Designing a minibinder against a bacterial ester cyclase

A histidine on a surface loop marks this site on a bacterial ester cyclase, with a leucine and an aspartate on a neighbouring loop. The binder has 68 residues and faces the site with two helices. All structures and binding effects here are computed, and none is measured in the laboratory.

Target sequence: MTHEENPKQTALNWAVAYNRHDPDEAAALYSDLVTNVQLPWANAVHGREAMRSTFVKVFEAFPDIKVEVENVFGEGPWVTVEWRFKGTMAGEFAGHPPNNSRFEMRGCEVFQVTGGKIVAQRGYWDKATMFAQLSINGDC

Starting binder: NEEFLKSLLRVAAKALKRAEEDPDSEELKAVVETYYAEFSQYYDEYAESSPEFARIYEELKDFLERNQ

Each design edits the current lead, the best binder so far, which at first is the starting sequence. Edits always refer to binder residues.

1. Binder A15, on helix 1, packs against target L33. How does A15→W affect binding compared with the current lead? Prediction: it probably falls far short. No reliable binding pose emerges, which suggests that a bulky indole cannot fit where a methyl group meets the leucine. The edit is dropped.

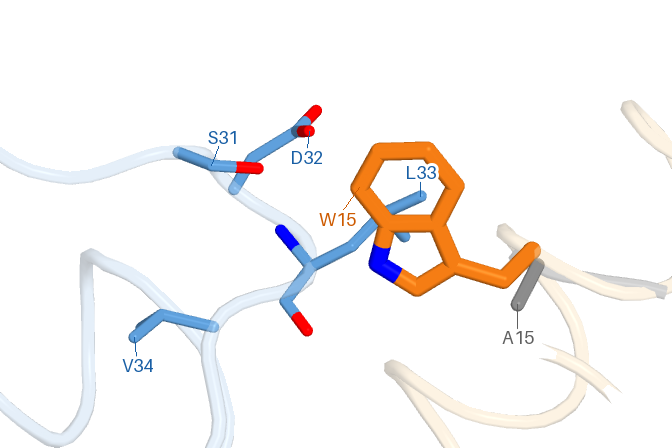
A15→W overlaid on the earlier pose near target S31, D32, L33 and V34, with the old side chain gray, the new one orange and the target blue, as in all close-ups. In every panel, a dashed line is a polar contact in that particular model; only those that persist from model to model count as bonds in the text.

2. Binder Y35, on helix 2, hydrogen-bonds to target T35 and the backbone of L33 and V34, and lies against H46. Does Y35→A compromise binding? Prediction: yes, it does. Alanine makes no lasting contact. Binder S7 gains a hydrogen bond to target H46 and binder R18 settles against target L33, but these apparently cannot replace a ring and hydroxyl that engage both loops. Tyrosine stays.

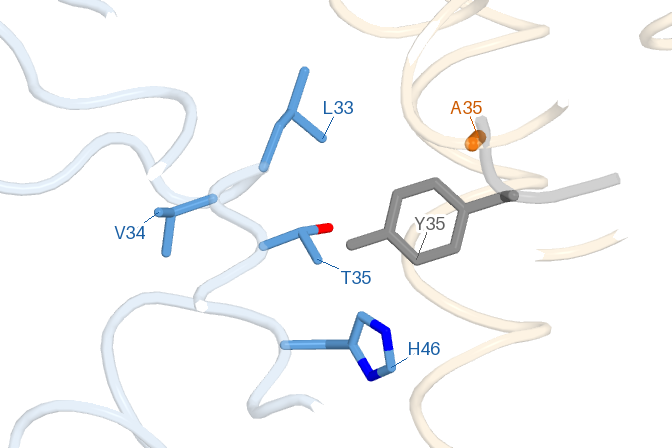
Y35→A beside target L33, V34, T35 and H46.

3. Binder R18 forms a salt bridge with target D32, and binder E27 rests on target T114. Does R18→H + E27→K improve binding? Prediction: no, it makes binding far worse. The complex has no dependable pose. Histidine, shorter and mostly neutral, would struggle to keep the salt bridge, but the charge reversal at 27 could also be responsible. Neither edit is kept.

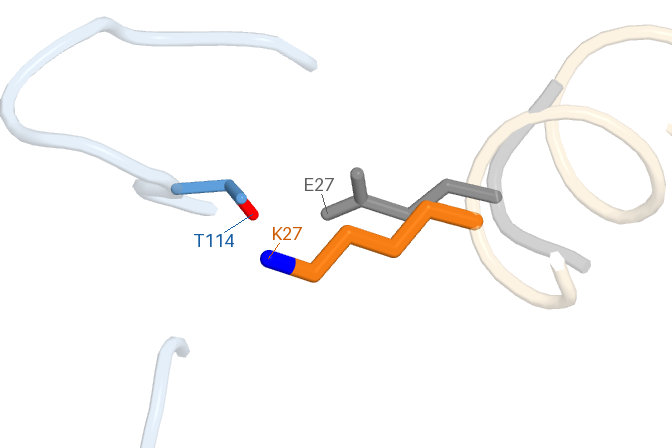
E27→K beside target T114.

4. On helix 1, binder E3 has no steady contact, and S7 only grazes target H46 and A50. Is the binder worse after E3→F + S7→Q? Prediction: no, it binds about the same. Both new side chains lie against target A50, so extra contact at this edge seems to bring little. The current lead stands.

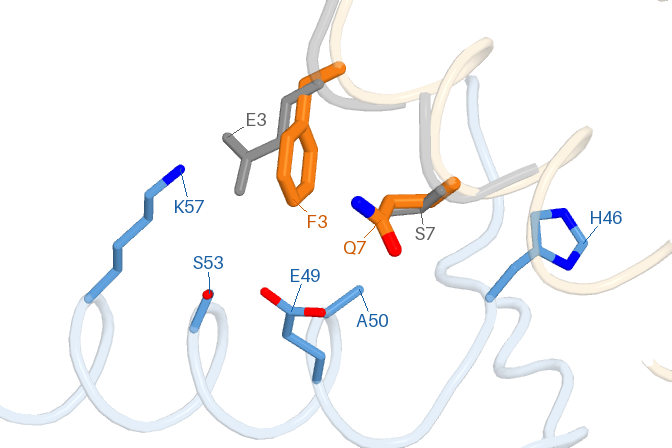
E3→F + S7→Q near target H46, E49, A50, S53 and K57.

5. Binder L8 packs against target H46, while binder E27 touches target T114. What does L8→Y + E27→Q do to binding? Prediction: it probably weakens it greatly. No trustworthy pose is found. Tyrosine may crowd the histidine, or the charge at 27 may matter, and this pair cannot separate the two. Both edits are discarded.

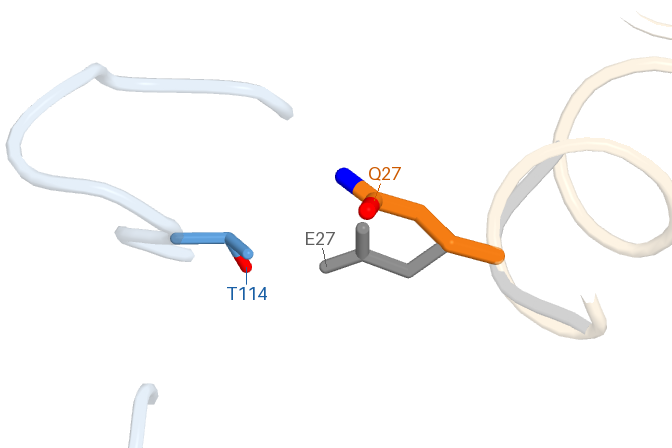
E27→Q overlaid on the earlier pose beside target T114.

6. Binder E38, on helix 2, both packs against target H46 and hydrogen-bonds to it. Does E38→R compromise binding? Prediction: yes, binding weakens. Arginine keeps the packing but loses the hydrogen bond. A long, positive side chain may be a poor neighbour for a histidine that other binder residues already surround. Glutamate stays.

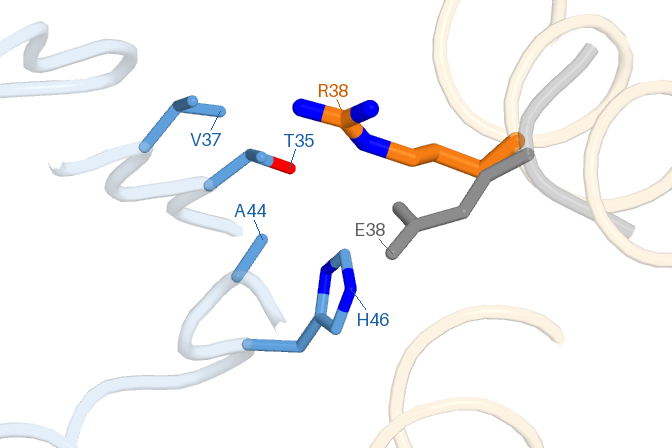
E38→R among target T35, V37, A44 and H46.

7. Binder S7 brushes target H46 and A50, and binder A15 sits against target L33. Does S7→L + A15→L improve binding? Prediction: no, binding becomes much worse. No reliable pose remains. Together with design 1, this suggests little room at 15, although leucine at 7 may share the blame. The pair is dropped.

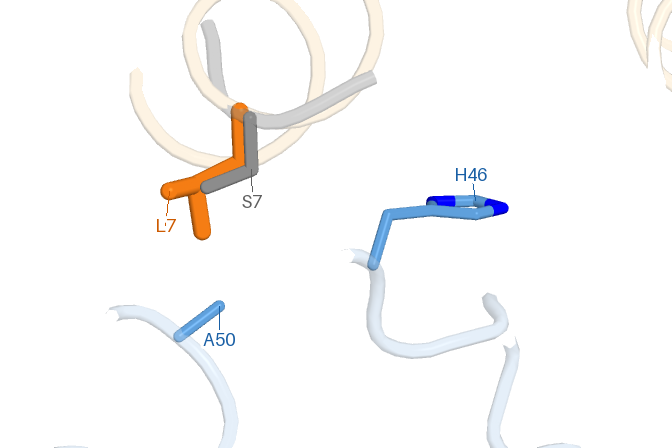
S7→L overlaid on the earlier pose near target H46 and A50.

8. Binder F4, on helix 1, packs against target N43, and binder T34, on helix 2, hardly reaches target T35. Is the binder worse after F4→Y + T34→N? Prediction: no, it binds better. Y4 spreads across target N43, A44 and H46, while the amide of N34 hydrogen-bonds to target Q112.

Elsewhere, binder S7 gains a hydrogen bond to target H46, binder V31 meets target V119, and binder Y35 trades its hydrogen bond to target T35 for packing. Broader loop coverage and the new polar link could each help, so neither edit takes sole credit. Both enter the current lead.

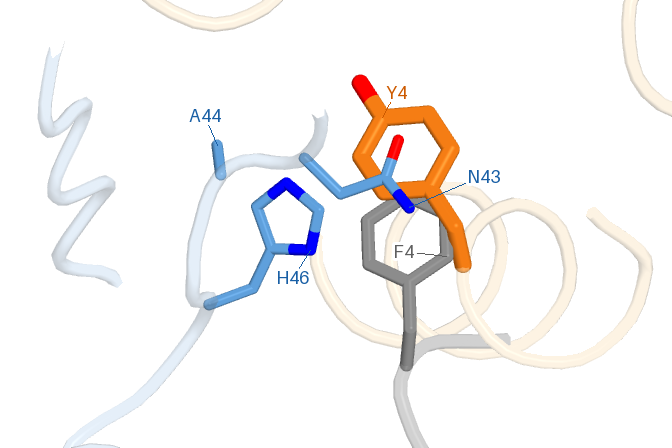
F4→Y beside target N43, A44 and H46.

9. Binder V11, on helix 1, touches target L33 and H46. How does V11→F compare with the current lead? Prediction: it probably outperforms it. The ring packs against target H46 and G47 and gives up L33. Glycine has no side chain, so a flat ring can plausibly lie close to the backbone there. F11 is carried forward.

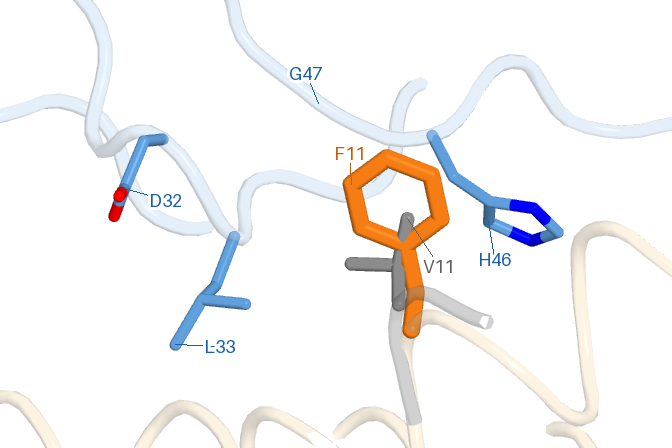
V11→F among target D32, L33, H46 and G47.

10. Binder Y42, on helix 2, hydrogen-bonds to target N43 and the A42 backbone in the starting design, but barely reaches them in the current lead. Does Y42→K compromise binding? Prediction: no, it is an improvement. Lysine makes both hydrogen bonds, probably because its flexible chain can bring an amino group to oxygens that the rigid ring now misses. K42 joins the current lead.

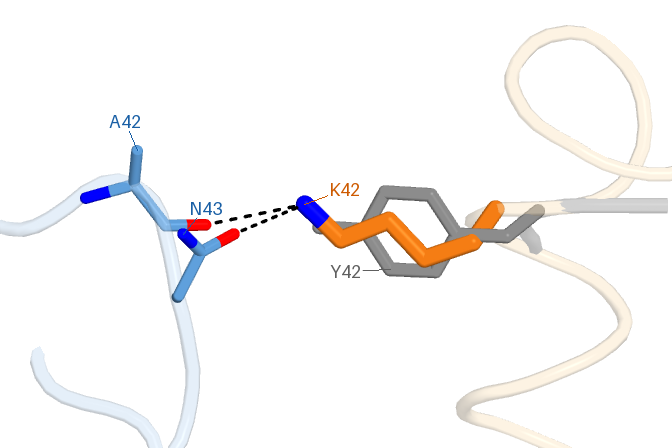
Y42→K beside target A42 and N43.

11. Binder L8 lies against target H46. Does L8→T improve binding? Prediction: no, it makes binding worse. Threonine still touches the histidine, but binder Y35 loses its hydrogen bond to the target V34 backbone. A smaller, more polar residue may support this cluster less well, and it also favors a helix less. Leucine stays.

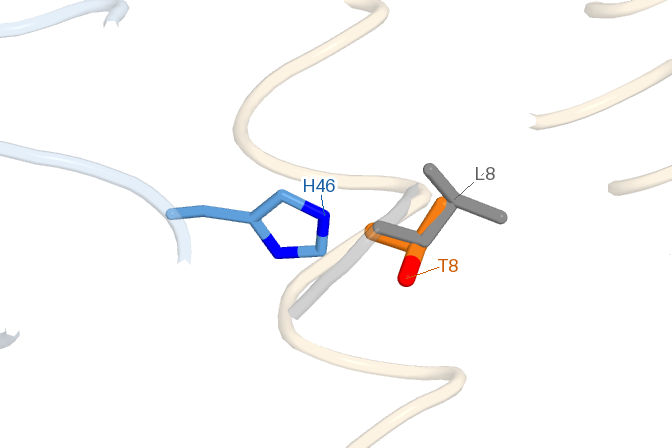
L8→T beside target H46.

12. Binder Y4 covers target N43, A44 and H46. Is the binder worse after Y4→Q? Prediction: yes, it binds less well. Glutamine reaches only N43. Binder Y35 also loses its hold on target V34 and T35, and binder K42 its bond to the target A42 backbone. The broad ring appears to steady its neighbours as well as cover the loop, and it is retained.

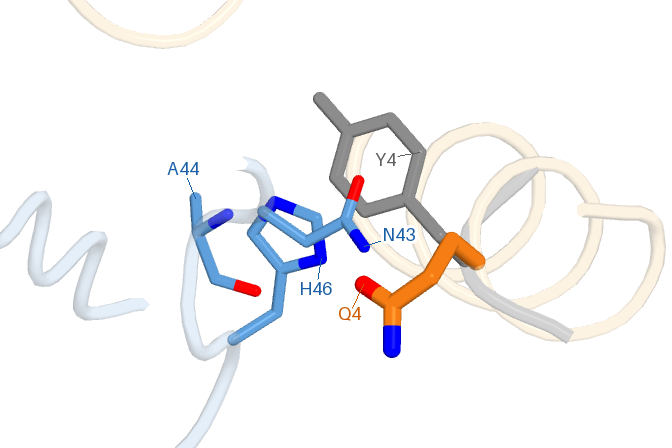
Y4→Q beside target N43, A44 and H46.

13. Binder E27 rests on target T114, while binder Y35 bonds to the backbone of target L33 and V34 and packs against T35 and H46. What effect does E27→W + Y35→A have? Prediction: the design probably binds far worse than the current lead. The binder shifts, placing W27 against target G107, C108, Y124, W125 and D126.

Binder A35 has no steady contact, and binder Y4 and S7 let go of target H46. Removing the tyrosine, already costly in design 2, may free the tryptophan to settle on another patch. Neither edit is kept.

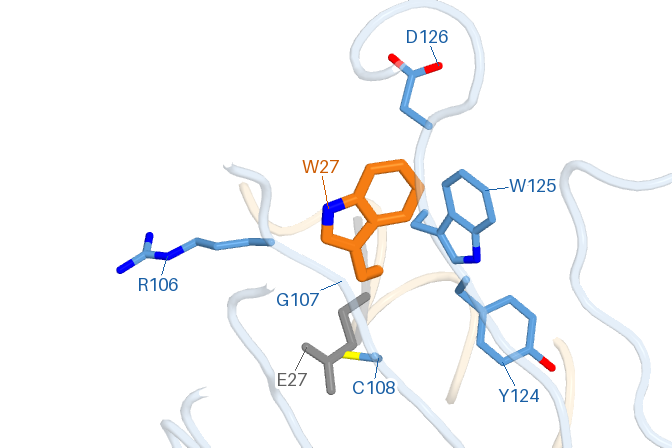
E27→W, with the old binder overlaid on the new pose, near target R106, G107, C108, Y124, W125 and D126.

14. Binder F11 packs against target H46 and G47. Does F11→L compromise binding? Prediction: yes, it does. Leucine touches target L33 and H46 but misses G47, and binder Y35 loses its bond to the target V34 backbone. Hydrophobicity alone seems insufficient here, so the ring stays.

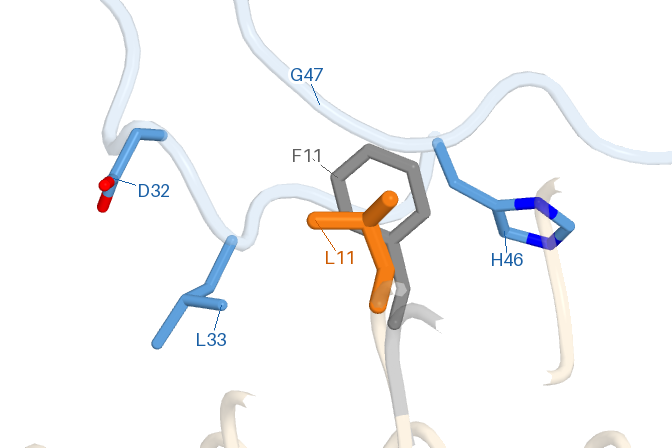
F11→L among target D32, L33, H46 and G47.

15. Binder E38 hydrogen-bonds to target H46 and packs against it. Does E38→V improve binding? Prediction: no, it is roughly neutral. Valine keeps only the packing. Binder Y4 replaces S7 as a hydrogen-bond partner of H46, and binder Y35 gains contact with target L33. The glutamate's bond thus looks dispensable, which points to arginine's length or charge as the trouble in design 6. The current lead keeps E38.

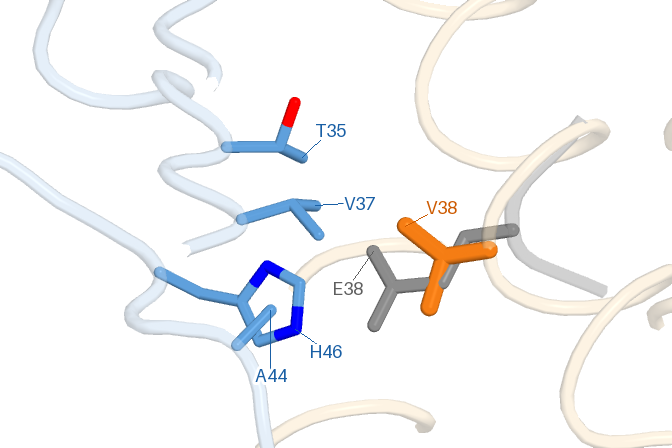
E38→V among target T35, V37, A44 and H46.

16. Binder F11 sits over target H46 and G47. Is the binder worse after F11→V, which restores the starting residue? Prediction: yes, it binds worse. Valine returns to target L33 and H46, and a new hydrogen bond from binder E38 to target T35 does not make up the difference. Both aliphatic residues tried here miss G47, which supports the value of the ring's reach. F11 remains.

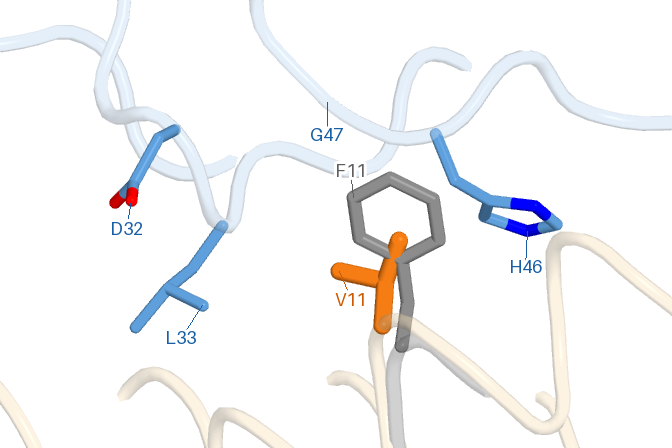
F11→V among target D32, L33, H46 and G47.

17. Binder E3, near the start of helix 1, has no lasting contact with the target. How does E3→A affect binding? Prediction: it probably matches the current lead. Alanine makes no steady contact either, as expected for a position outside the interface. The edit is not carried forward.

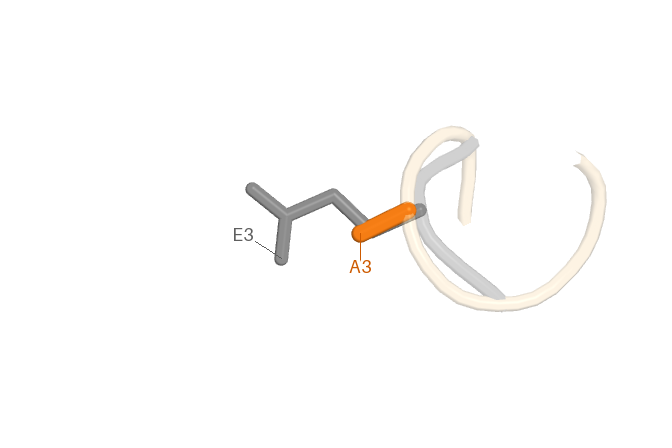
E3→A, with no target residue close enough to be drawn.

The best binder overall is design 10, carrying F4→Y + V11→F + T34→N + Y42→K. It is predicted to bind far better than the starting design, and its modelled interface is confident.

Final binder: NEEYLKSLLRFAAKALKRAEEDPDSEELKAVVENYYAEFSQKYDEYAESSPEFARIYEELKDFLERNQ

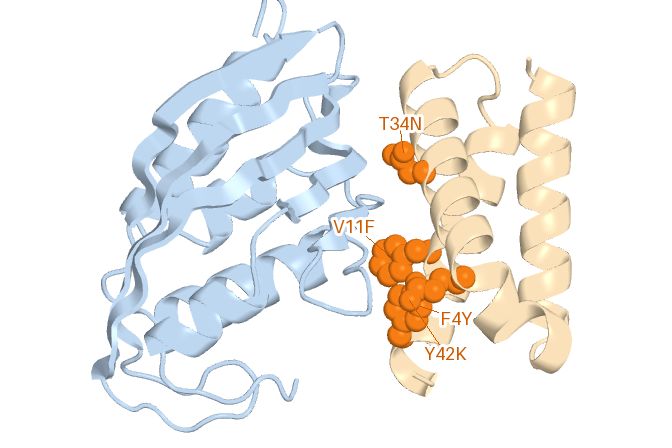
The final complex, with the target pale blue, the binder pale orange and the side chains that differ from the start as orange spheres.

The predictions favor a binder that surrounds target H46. On helix 1, that means tyrosine at 4 to span N43, A44 and H46, leucine at 8, and phenylalanine at 11 to reach G47. On helix 2, they favor tyrosine at 35 to bond to the backbone of target L33 and V34, and lysine at 42 to bond to target A42 and N43. Binder N34 reaching target Q112 and binder R18 pairing with target D32 also belong to the favored interface, though neither is tested alone.

Binder position 3 is permissive, and 38 accepts glutamate or valine. The predictions argue against bulk at 15, arginine at 38, threonine at 8, and giving up the rings at 4, 11 or 35. Every design that changes binder E27 is predicted to bind far worse, but each carries a second edit, so keeping that glutamate is a precaution.